Target, a VRR-NUC domain-containing protein from Rothia (possibly a single domain of it): MNRTPLEKDVEKYLSKQCIKRRWLSYKFLSSETGVPDRIVILPGGEVWFLEIKRARGGRVSARQKHVINKLTTIGANVAVLYGHEGVTQWLAERDRS

Starting design, a 94-residue minibinder: EDEDEDEDEDEAEFTFAGYSHEEMNQRMQEAMEEAEEEAGGGSSLAVKIKQLAKMIAVFVKAAKKNPENAPEFYRAARSLYKVKLVLISLLLQQ

Folding the sequences together gives this model.
């Protein structure tokens, strides 16, 4: 069964990886707001706002794009991560920092 | 003597400067729940703004309680504050 993992499965993967690293990870309540729905805080006080999407079929709404653009403009760390691979790549980039 | 005792003091058991991961998670979880209760089921944006405010307060309190590690806590608080201001502006537009 090669069904694309659900968004919640990808979020669970991210949460487990944060726990292993002793990073803080918090989910906002459901968001019709366009605000990224997960916050990760790394040692040293680096804060990331993450939108988690399925690898296939994941879509970023116009509202989400608008909010992400505003956050990026003020210098916030924001990313959209697609599937387990997207999360894994992001983790690798942070592990190198 | 052939002991591989290396200077591994960089290995952090604690997420933030001496606080345990469990302690920070617990305080943050309590703050997030308090924000939801205070918002009383208000708009999703208003709830998130209050959640950010409570998270900022947790980090500020941690910074005051642990001054030698305060810069990390203040950095996190400042980053959250910037985002909170963006969310307030979005709320005021709507």
């Amino acid at each position: 069964m090669n069904r694309t993992p659900l968004e919640k499965d990808v979020e669970k993967y991210l949460s487990k990886q944060c726990i292993k690293r002793r990073w803080l990870s918090y989910k906002f309540l459901s968001s019709e707001t366009g605000v990224p729905d997960r916050i990760v805080i790394l040692p040293g006080g680096e804060v990331w706002f993450l939108e988690i999407k399925r690898a296939r079929g994941g879509r970023v709404s116009a509202r989400q794009k608008h909010v992400i653009n505003k956050l990026t403009t003020i210098g916030a760390n924001v990313a959209v991560l697609y599937g387990h691979e997207g999360v894994t790549q992001w983790l690798a980039e942070r592990d190198r920092s | 003597e052939d002991e591989d005792e290396d200077e591994d003091e960089d290995e952090a058991e604690f997420t933030f400067a001496g606080y345990s991961h469990e302690e920070m998670n617990q305080r943050m979880q309590e703050a997030m729940e308090e924000a939801e209760e205070e918002a009383g089921g208000g708009s999703s944006l208003a709830v998130k703004i209050k959640q950010l405010a409570k998270m900022i307060a947790v980090f500020v309190k941690a910074a005051k309680k642990n001054p030698e590690n305060a810069p990390e806590f203040y950095r996190a608080a400042r980053s959250l504050y910037k985002v909170k201001l963006v969310l307030i502006s979005l709320l005021l537009q709507q």

The site spans strand and helix. The target's strands contribute L24, Y26, I39, I41, V47 and F49, and a helix adds V67, K70, L71 and I74. Around these lie loops carrying R22 and W23, the stretch from F28 to V35, and P43, G44 and G45. The binder approaches with a loop and three helices: the loop and helix 1 lie near target L24 and Y26, helix 2 covers F28, and helix 3 runs from G45 to the target helix.

Binding has not been measured, and every structure and outcome here is a computed prediction. Each step is compared with the parent, meaning the best design up to that point.

The first step is M28L/S79N. Binder M28, in helix 1, rests against target Y26, and binder S79, in helix 3, lies against target V47. With these edits, the predicted interaction is essentially undisturbed. L28 still meets Y26, while N79 keeps V47 and adds a hydrogen bond to the backbone of target G45. Binder L80 comes onto V47, but binder A76 loses its backbone hydrogen bond with G45. One hydrophobic side chain replaces another and one bond to G45 replaces another, which may explain the even result. The starting design remains the parent.

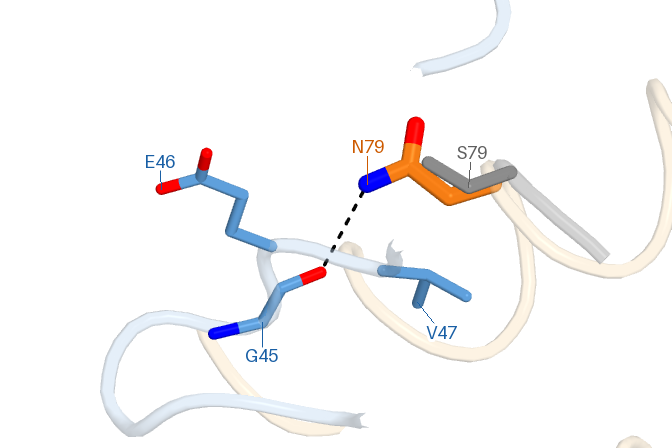
S79N beside target G45, E46 and V47, with the old side chain in gray, the new one in orange and the target's residues in blue. Here and below, any dashes link polar atoms that lie close in one sampled model; the text follows the consensus of the predictions, so the two can differ.

Next comes E11H/A17M, in the binder's N-terminal loop, where neither E11 nor A17 is in steady contact with the target. Per the model, the pair probably boosts affinity. H11 also stays clear of the target, but M17 reaches the target's P43, G44 and G45. Glycines leave their backbone exposed, and a long, flexible methionine can cover a surface that alanine is too short to reach. That makes M17 the likelier contributor, although the edits are not tested separately. Both are carried into the new parent.

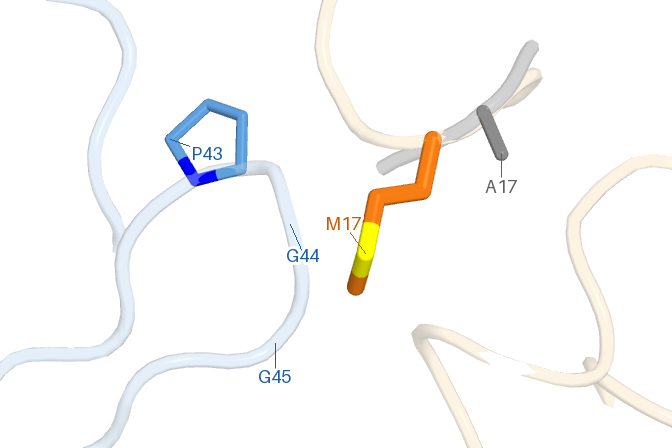
A17M with target P43, G44 and G45.

H21Q/L45E edits helices 1 and 2. Binder H21 lies against target R22 and W23 and hydrogen-bonds to the W23 backbone, while binder L45 touches target T33. As a variant of the parent, this is predicted to be a weaker binder. Q21 keeps R22 and the hydrogen bond but no longer packs against W23. E45 stays on T33 and forms a salt bridge with target R63, while binder K48 loses its hydrogen bond to the backbone of target L29. An exposed salt bridge competes with water and may be too little to repay these losses. Neither edit is kept.

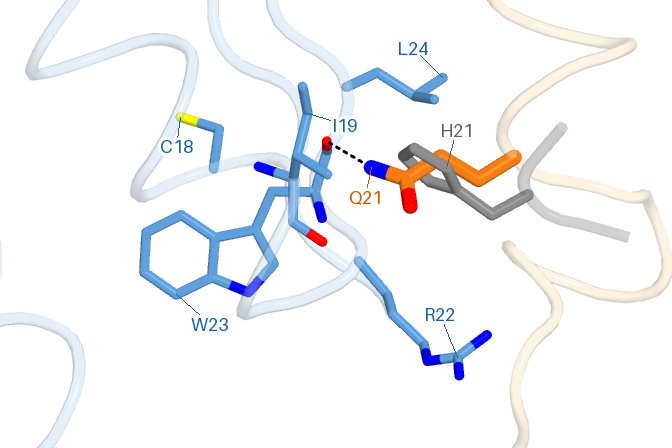
H21Q with target R22, W23 and L24 and the nearby C18 and I19.

In L52V/A76P, the first edit replaces a helix 2 leucine that contacts target F28 and F49. The second replaces a helix 3 alanine that sits against target G45 and shares a backbone hydrogen bond with it. If the binder takes both edits, the complex is expected to form far less readily. V52 reaches only F28, and P76 touches G45 without the bond, since proline has no amide hydrogen to donate. Binder F16 comes away from target L42 and P43, and binder E72 from G44, although binder A12 finds R22. Thinner aromatic packing, a distorted helix 3 or both could account for the drop. The parent stands.

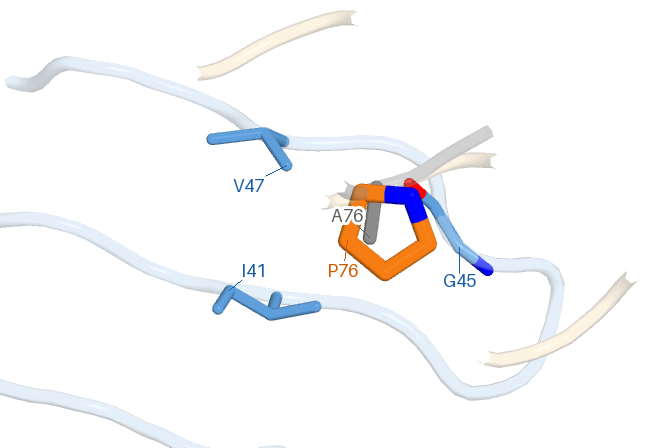
A76P with target I41, G45 and V47.

H21Q/K48H revisits binder H21, on target R22 and W23. It also replaces binder K48 in helix 2, which lies along target F28, T33 and V35 and hydrogen-bonds to the L29 backbone. In silico, the variant's affinity is on par with the parent's. Q21 now only grazes target L24, and binder F14 picks up R22. H48 contacts F28, S30 and T33 and bonds to the S30 backbone instead, so it seems able to do a similar job to lysine. Because glutamine at 21 is tolerated here, suspicion for the earlier decline shifts toward L45E, though neither pairing isolates it. These edits are set aside.

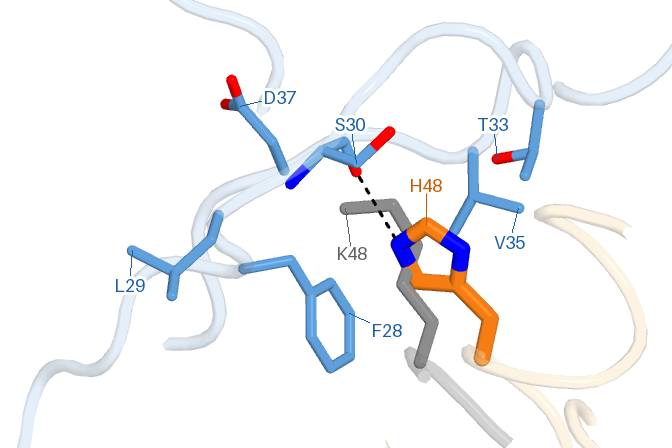
K48H among target F28, L29, S30, T33, V35 and D37.

Q93V changes the end of helix 3, where binder Q93 just brushes target K70. The edit leaves the modelled interaction about as it was. V93 has no steady contact with the target, and the glutamine probably had little to lose at this fringe. The parent keeps Q93.

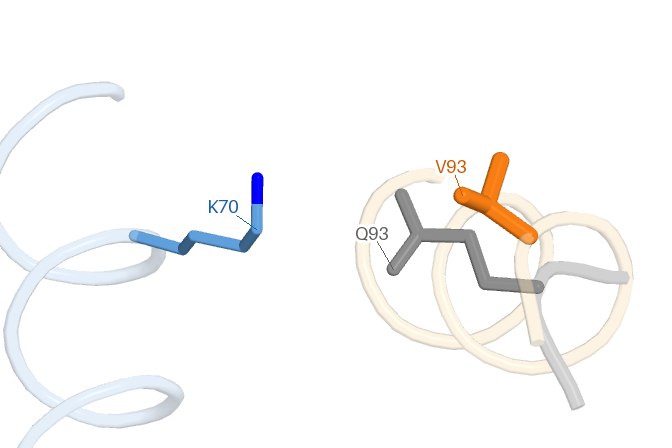
Q93V near target K70.

V86W puts a large ring system in helix 3, where binder V86 meets K70, L71 and I74 of the target helix. Per the model, this probably does not alter affinity much. W86 holds those contacts and extends to target V67, and binder V47 comes onto target L29. However, binder L90 loses V67 and K70, and binder L87 loses V35. The tryptophan appears to take over surface that its neighbor already covered, so the extra bulk brings no net gain and is not kept.

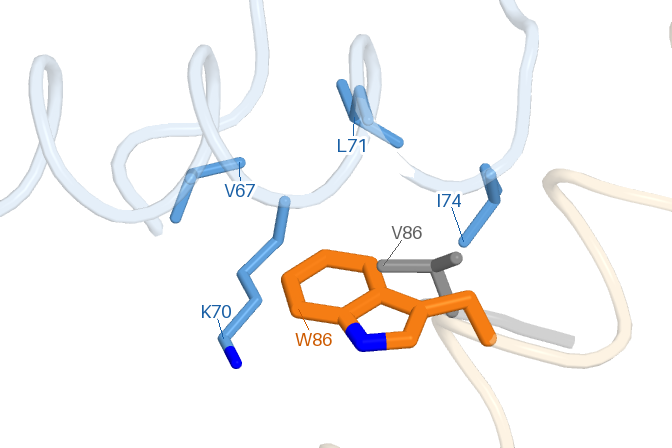
V86W with target V67, K70, L71 and I74.

L80D also falls in helix 3, where binder L80 rests on target F49. This variant is predicted to be a far weaker binder than the parent. The model cannot place it on the target with confidence, so there are no new contacts to read. A likely cause is that aspartate brings a charge to a hydrophobic strand surface, where it would shed water with nothing to compensate. The edit could also unsettle the binder's own fold. L80 stays.

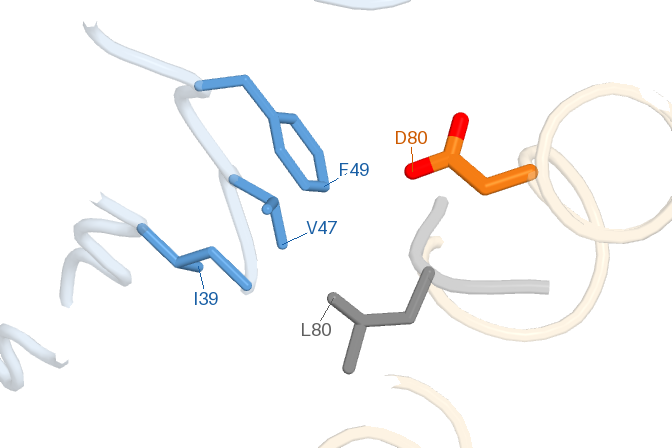
L80D laid onto the parent's pose, with target I39, V47 and F49.

M55R/L87F replaces binder M55 in helix 2, which contacts target Y26 and I39, and binder L87 in helix 3, which contacts target V35. With both edits, the complex is expected to form much less readily. R55 keeps Y26 and hydrogen-bonds to the backbone of target K27, but leaves I39. F87 covers F28 as well as V35. Binder M32 gains target L29, while binder K48 loses its bond to that residue's backbone. A charged group probably suits the I39 patch poorly, and the new ring may crowd the area around F28, but their shares cannot be separated. Both edits are dropped.

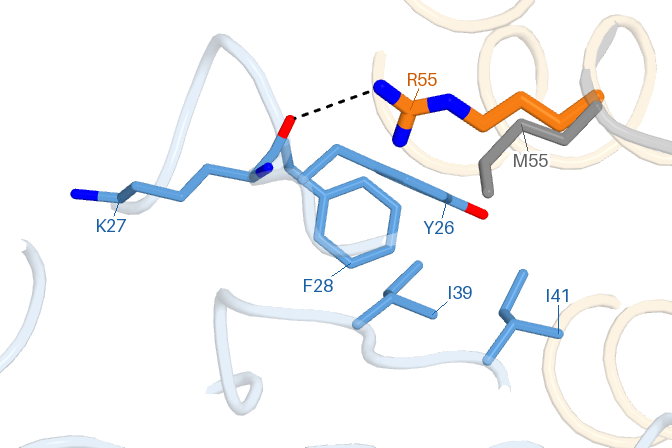
M55R with target Y26, K27, F28, I39 and I41.

V86I lengthens the binder valine that faces target K70, L71 and I74. In silico, affinity is about level with the parent's. I86 keeps L71 and I74 and gives up K70. Together with the tryptophan result, this suggests that covering those hydrophobic residues matters more than the exact size of the side chain. The parent is unchanged.

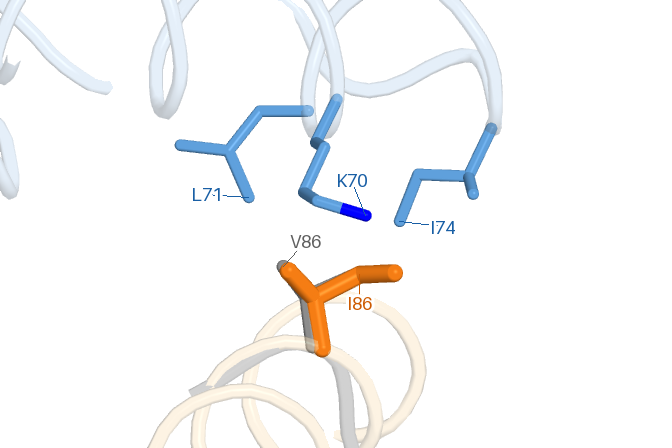
V86I with target K70, L71 and I74.

S44L sits near the start of helix 2, where binder S44 makes only glancing contact with target T33. The predicted interaction is neither reinforced nor undermined. L44 settles against target L29, a reasonable hydrophobic match, but one that may be too peripheral to matter. The edit is not carried forward.

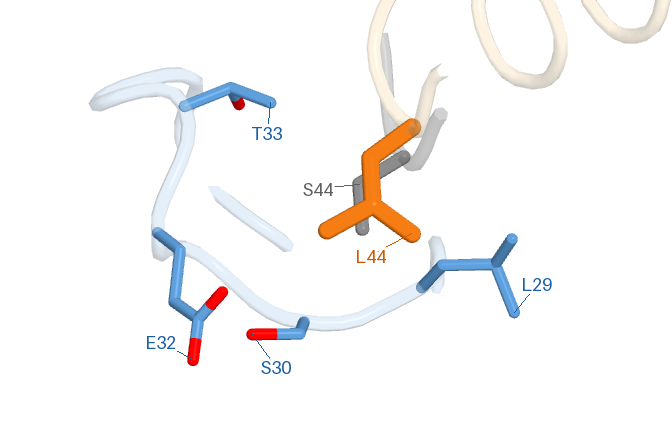
S44L with target L29, S30, E32 and T33.

E72G removes the side chain of binder E72, which lies against target G44 from the early part of helix 3. Per the model, this probably raises affinity for the target. G72 has only faint contact with G44 and G45, so the contacts do not explain the gain. Losing a charged side chain, or adding backbone freedom, may let the helix sit more comfortably against the target's glycine loop. E72G joins E11H/A17M in the parent.

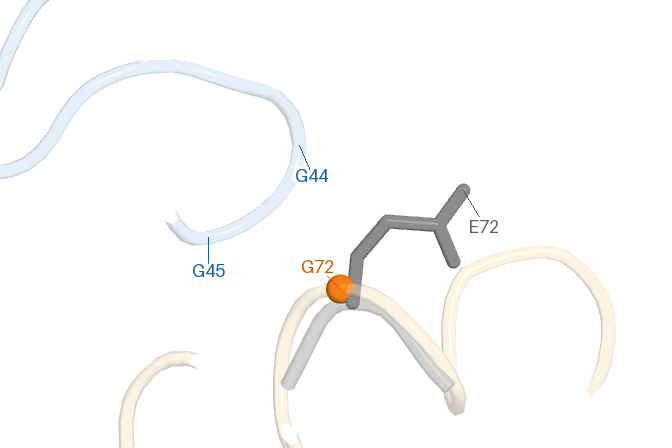
E72G beside target G44 and G45.

F14E changes a binder loop residue whose ring rests against target R22. As a variant of the parent, it is predicted to bind about equally well. E14 stays against R22 and forms a salt bridge with it. Arginine can pair with either an aromatic ring or a carboxylate, and here the two seem interchangeable. The parent retains F14.

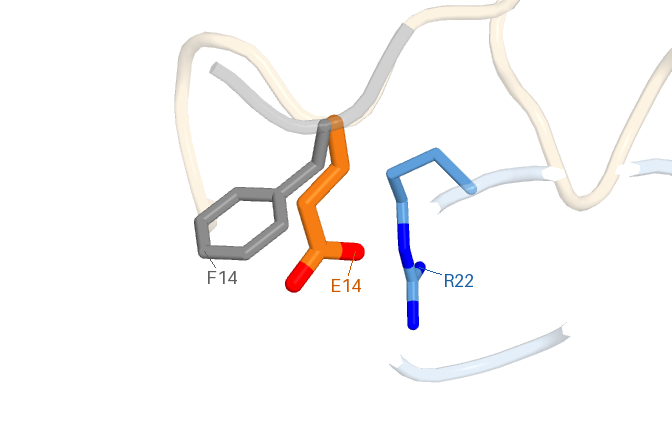
F14E with target R22.

V86P again edits the helix 3 valine on target K70, L71 and I74. If the binder takes this edit, the complex is expected to form less readily. P86 touches only I74, and a new hydrogen bond from binder K48 to target S31 does not make up the difference. Unlike tryptophan and isoleucine, proline loses L71, and it also interrupts a helix's backbone hydrogen bonding. Either could explain the decline, and V86 stays.

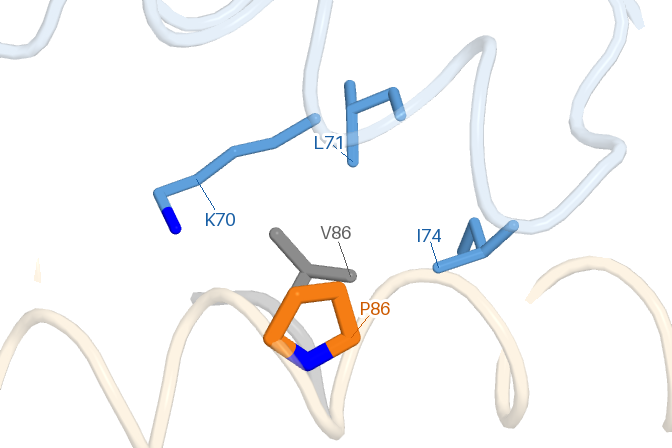
V86P with target K70, L71 and I74.

D8V/H21Y pairs binder D8, a loop residue with no steady target contact, with binder H21, which touches target R22 and bonds to the W23 backbone. In silico, the variant's affinity roughly matches the parent's. V8 remains off the target, while Y21 keeps the bond and spreads across R22, W23 and L24. Binder M17, N25 and Q29 also gain contact with target G45, L24 and Y26, respectively. The wider footprint brings no predicted benefit, and the contacts do not show why. Neither edit is adopted.

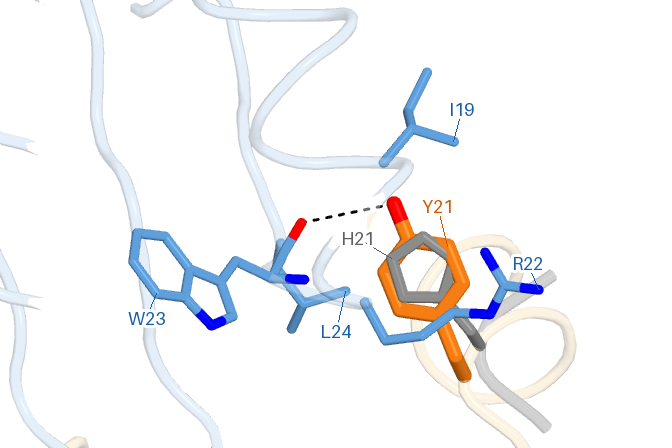
H21Y with target I19, R22, W23 and L24.

R75K/A76D changes adjacent residues of helix 3. Both lie against target G45, with binder R75 hydrogen-bonded to the G44 backbone and binder A76 bonded backbone to backbone with G45. Due to these edits, the modelled interaction is severely undermined. K75 keeps G45 but loses the G44 bond. D76 still has a hydrogen bond to the G45 backbone and now presses on target V47. Binder M17 leaves G44, while binder H21 gains L24. A carboxylate beside the hydrophobic V47 is a plausible cause, as is the lost arginine bond, and the pair cannot tell them apart. The parent is retained.

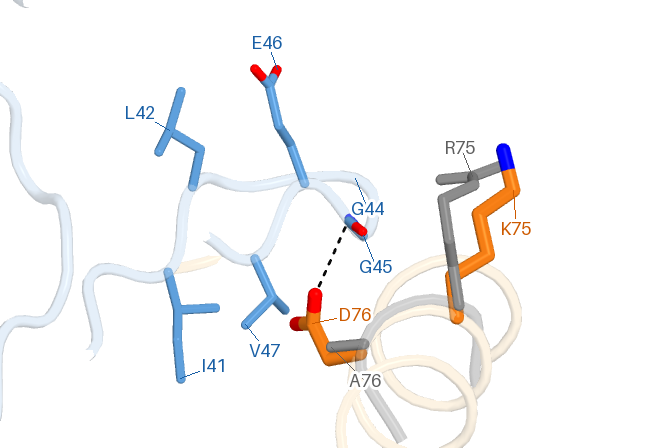
R75K/A76D with target I41, L42, G44, G45, E46 and V47.

The best design overall is E11H/A17M/E72G, which is predicted to bind better than the start and has a confidently modelled interface.

Final design: EDEDEDEDEDHAEFTFMGYSHEEMNQRMQEAMEEAEEEAGGGSSLAVKIKQLAKMIAVFVKAAKKNPENAPGFYRAARSLYKVKLVLISLLLQQ

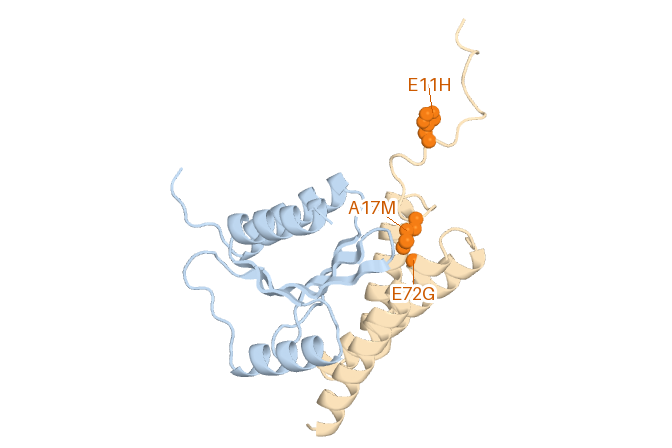
The whole final complex, with the target in pale blue, the binder in pale orange and the side chains that differ from the start as orange spheres.

The predictions favor a binder that covers this target's strands with hydrophobic side chains. In the final design, binder F16 and F59 lie on target L24 and I41, L52 on F28, M55 on I39, and V83 on F49 and L71, while M28 and M32 meet Y26. Several of these are never edited, so their role rests on the modelled structure alone. Binder position 80 favors leucine over aspartate. Position 86 accepts valine, isoleucine or tryptophan against target L71 and I74, with proline disfavored.

At the target's P43 to G45 loop, the favored arrangement is methionine at binder position 17, glycine at 72, arginine at 75 and alanine at 76, though only the glycine is tested alone. Both variants that replace A76 fare far worse, each alongside another edit. Binder positions 14, 21, 44 and 93 are more permissive, and added salt bridges or wider contact at the rim bring no predicted gain in these steps. The things to avoid are charges against the hydrophobic strands, prolines within helix 3 and, more tentatively, a shorter side chain at 52 or an acidic one at 45.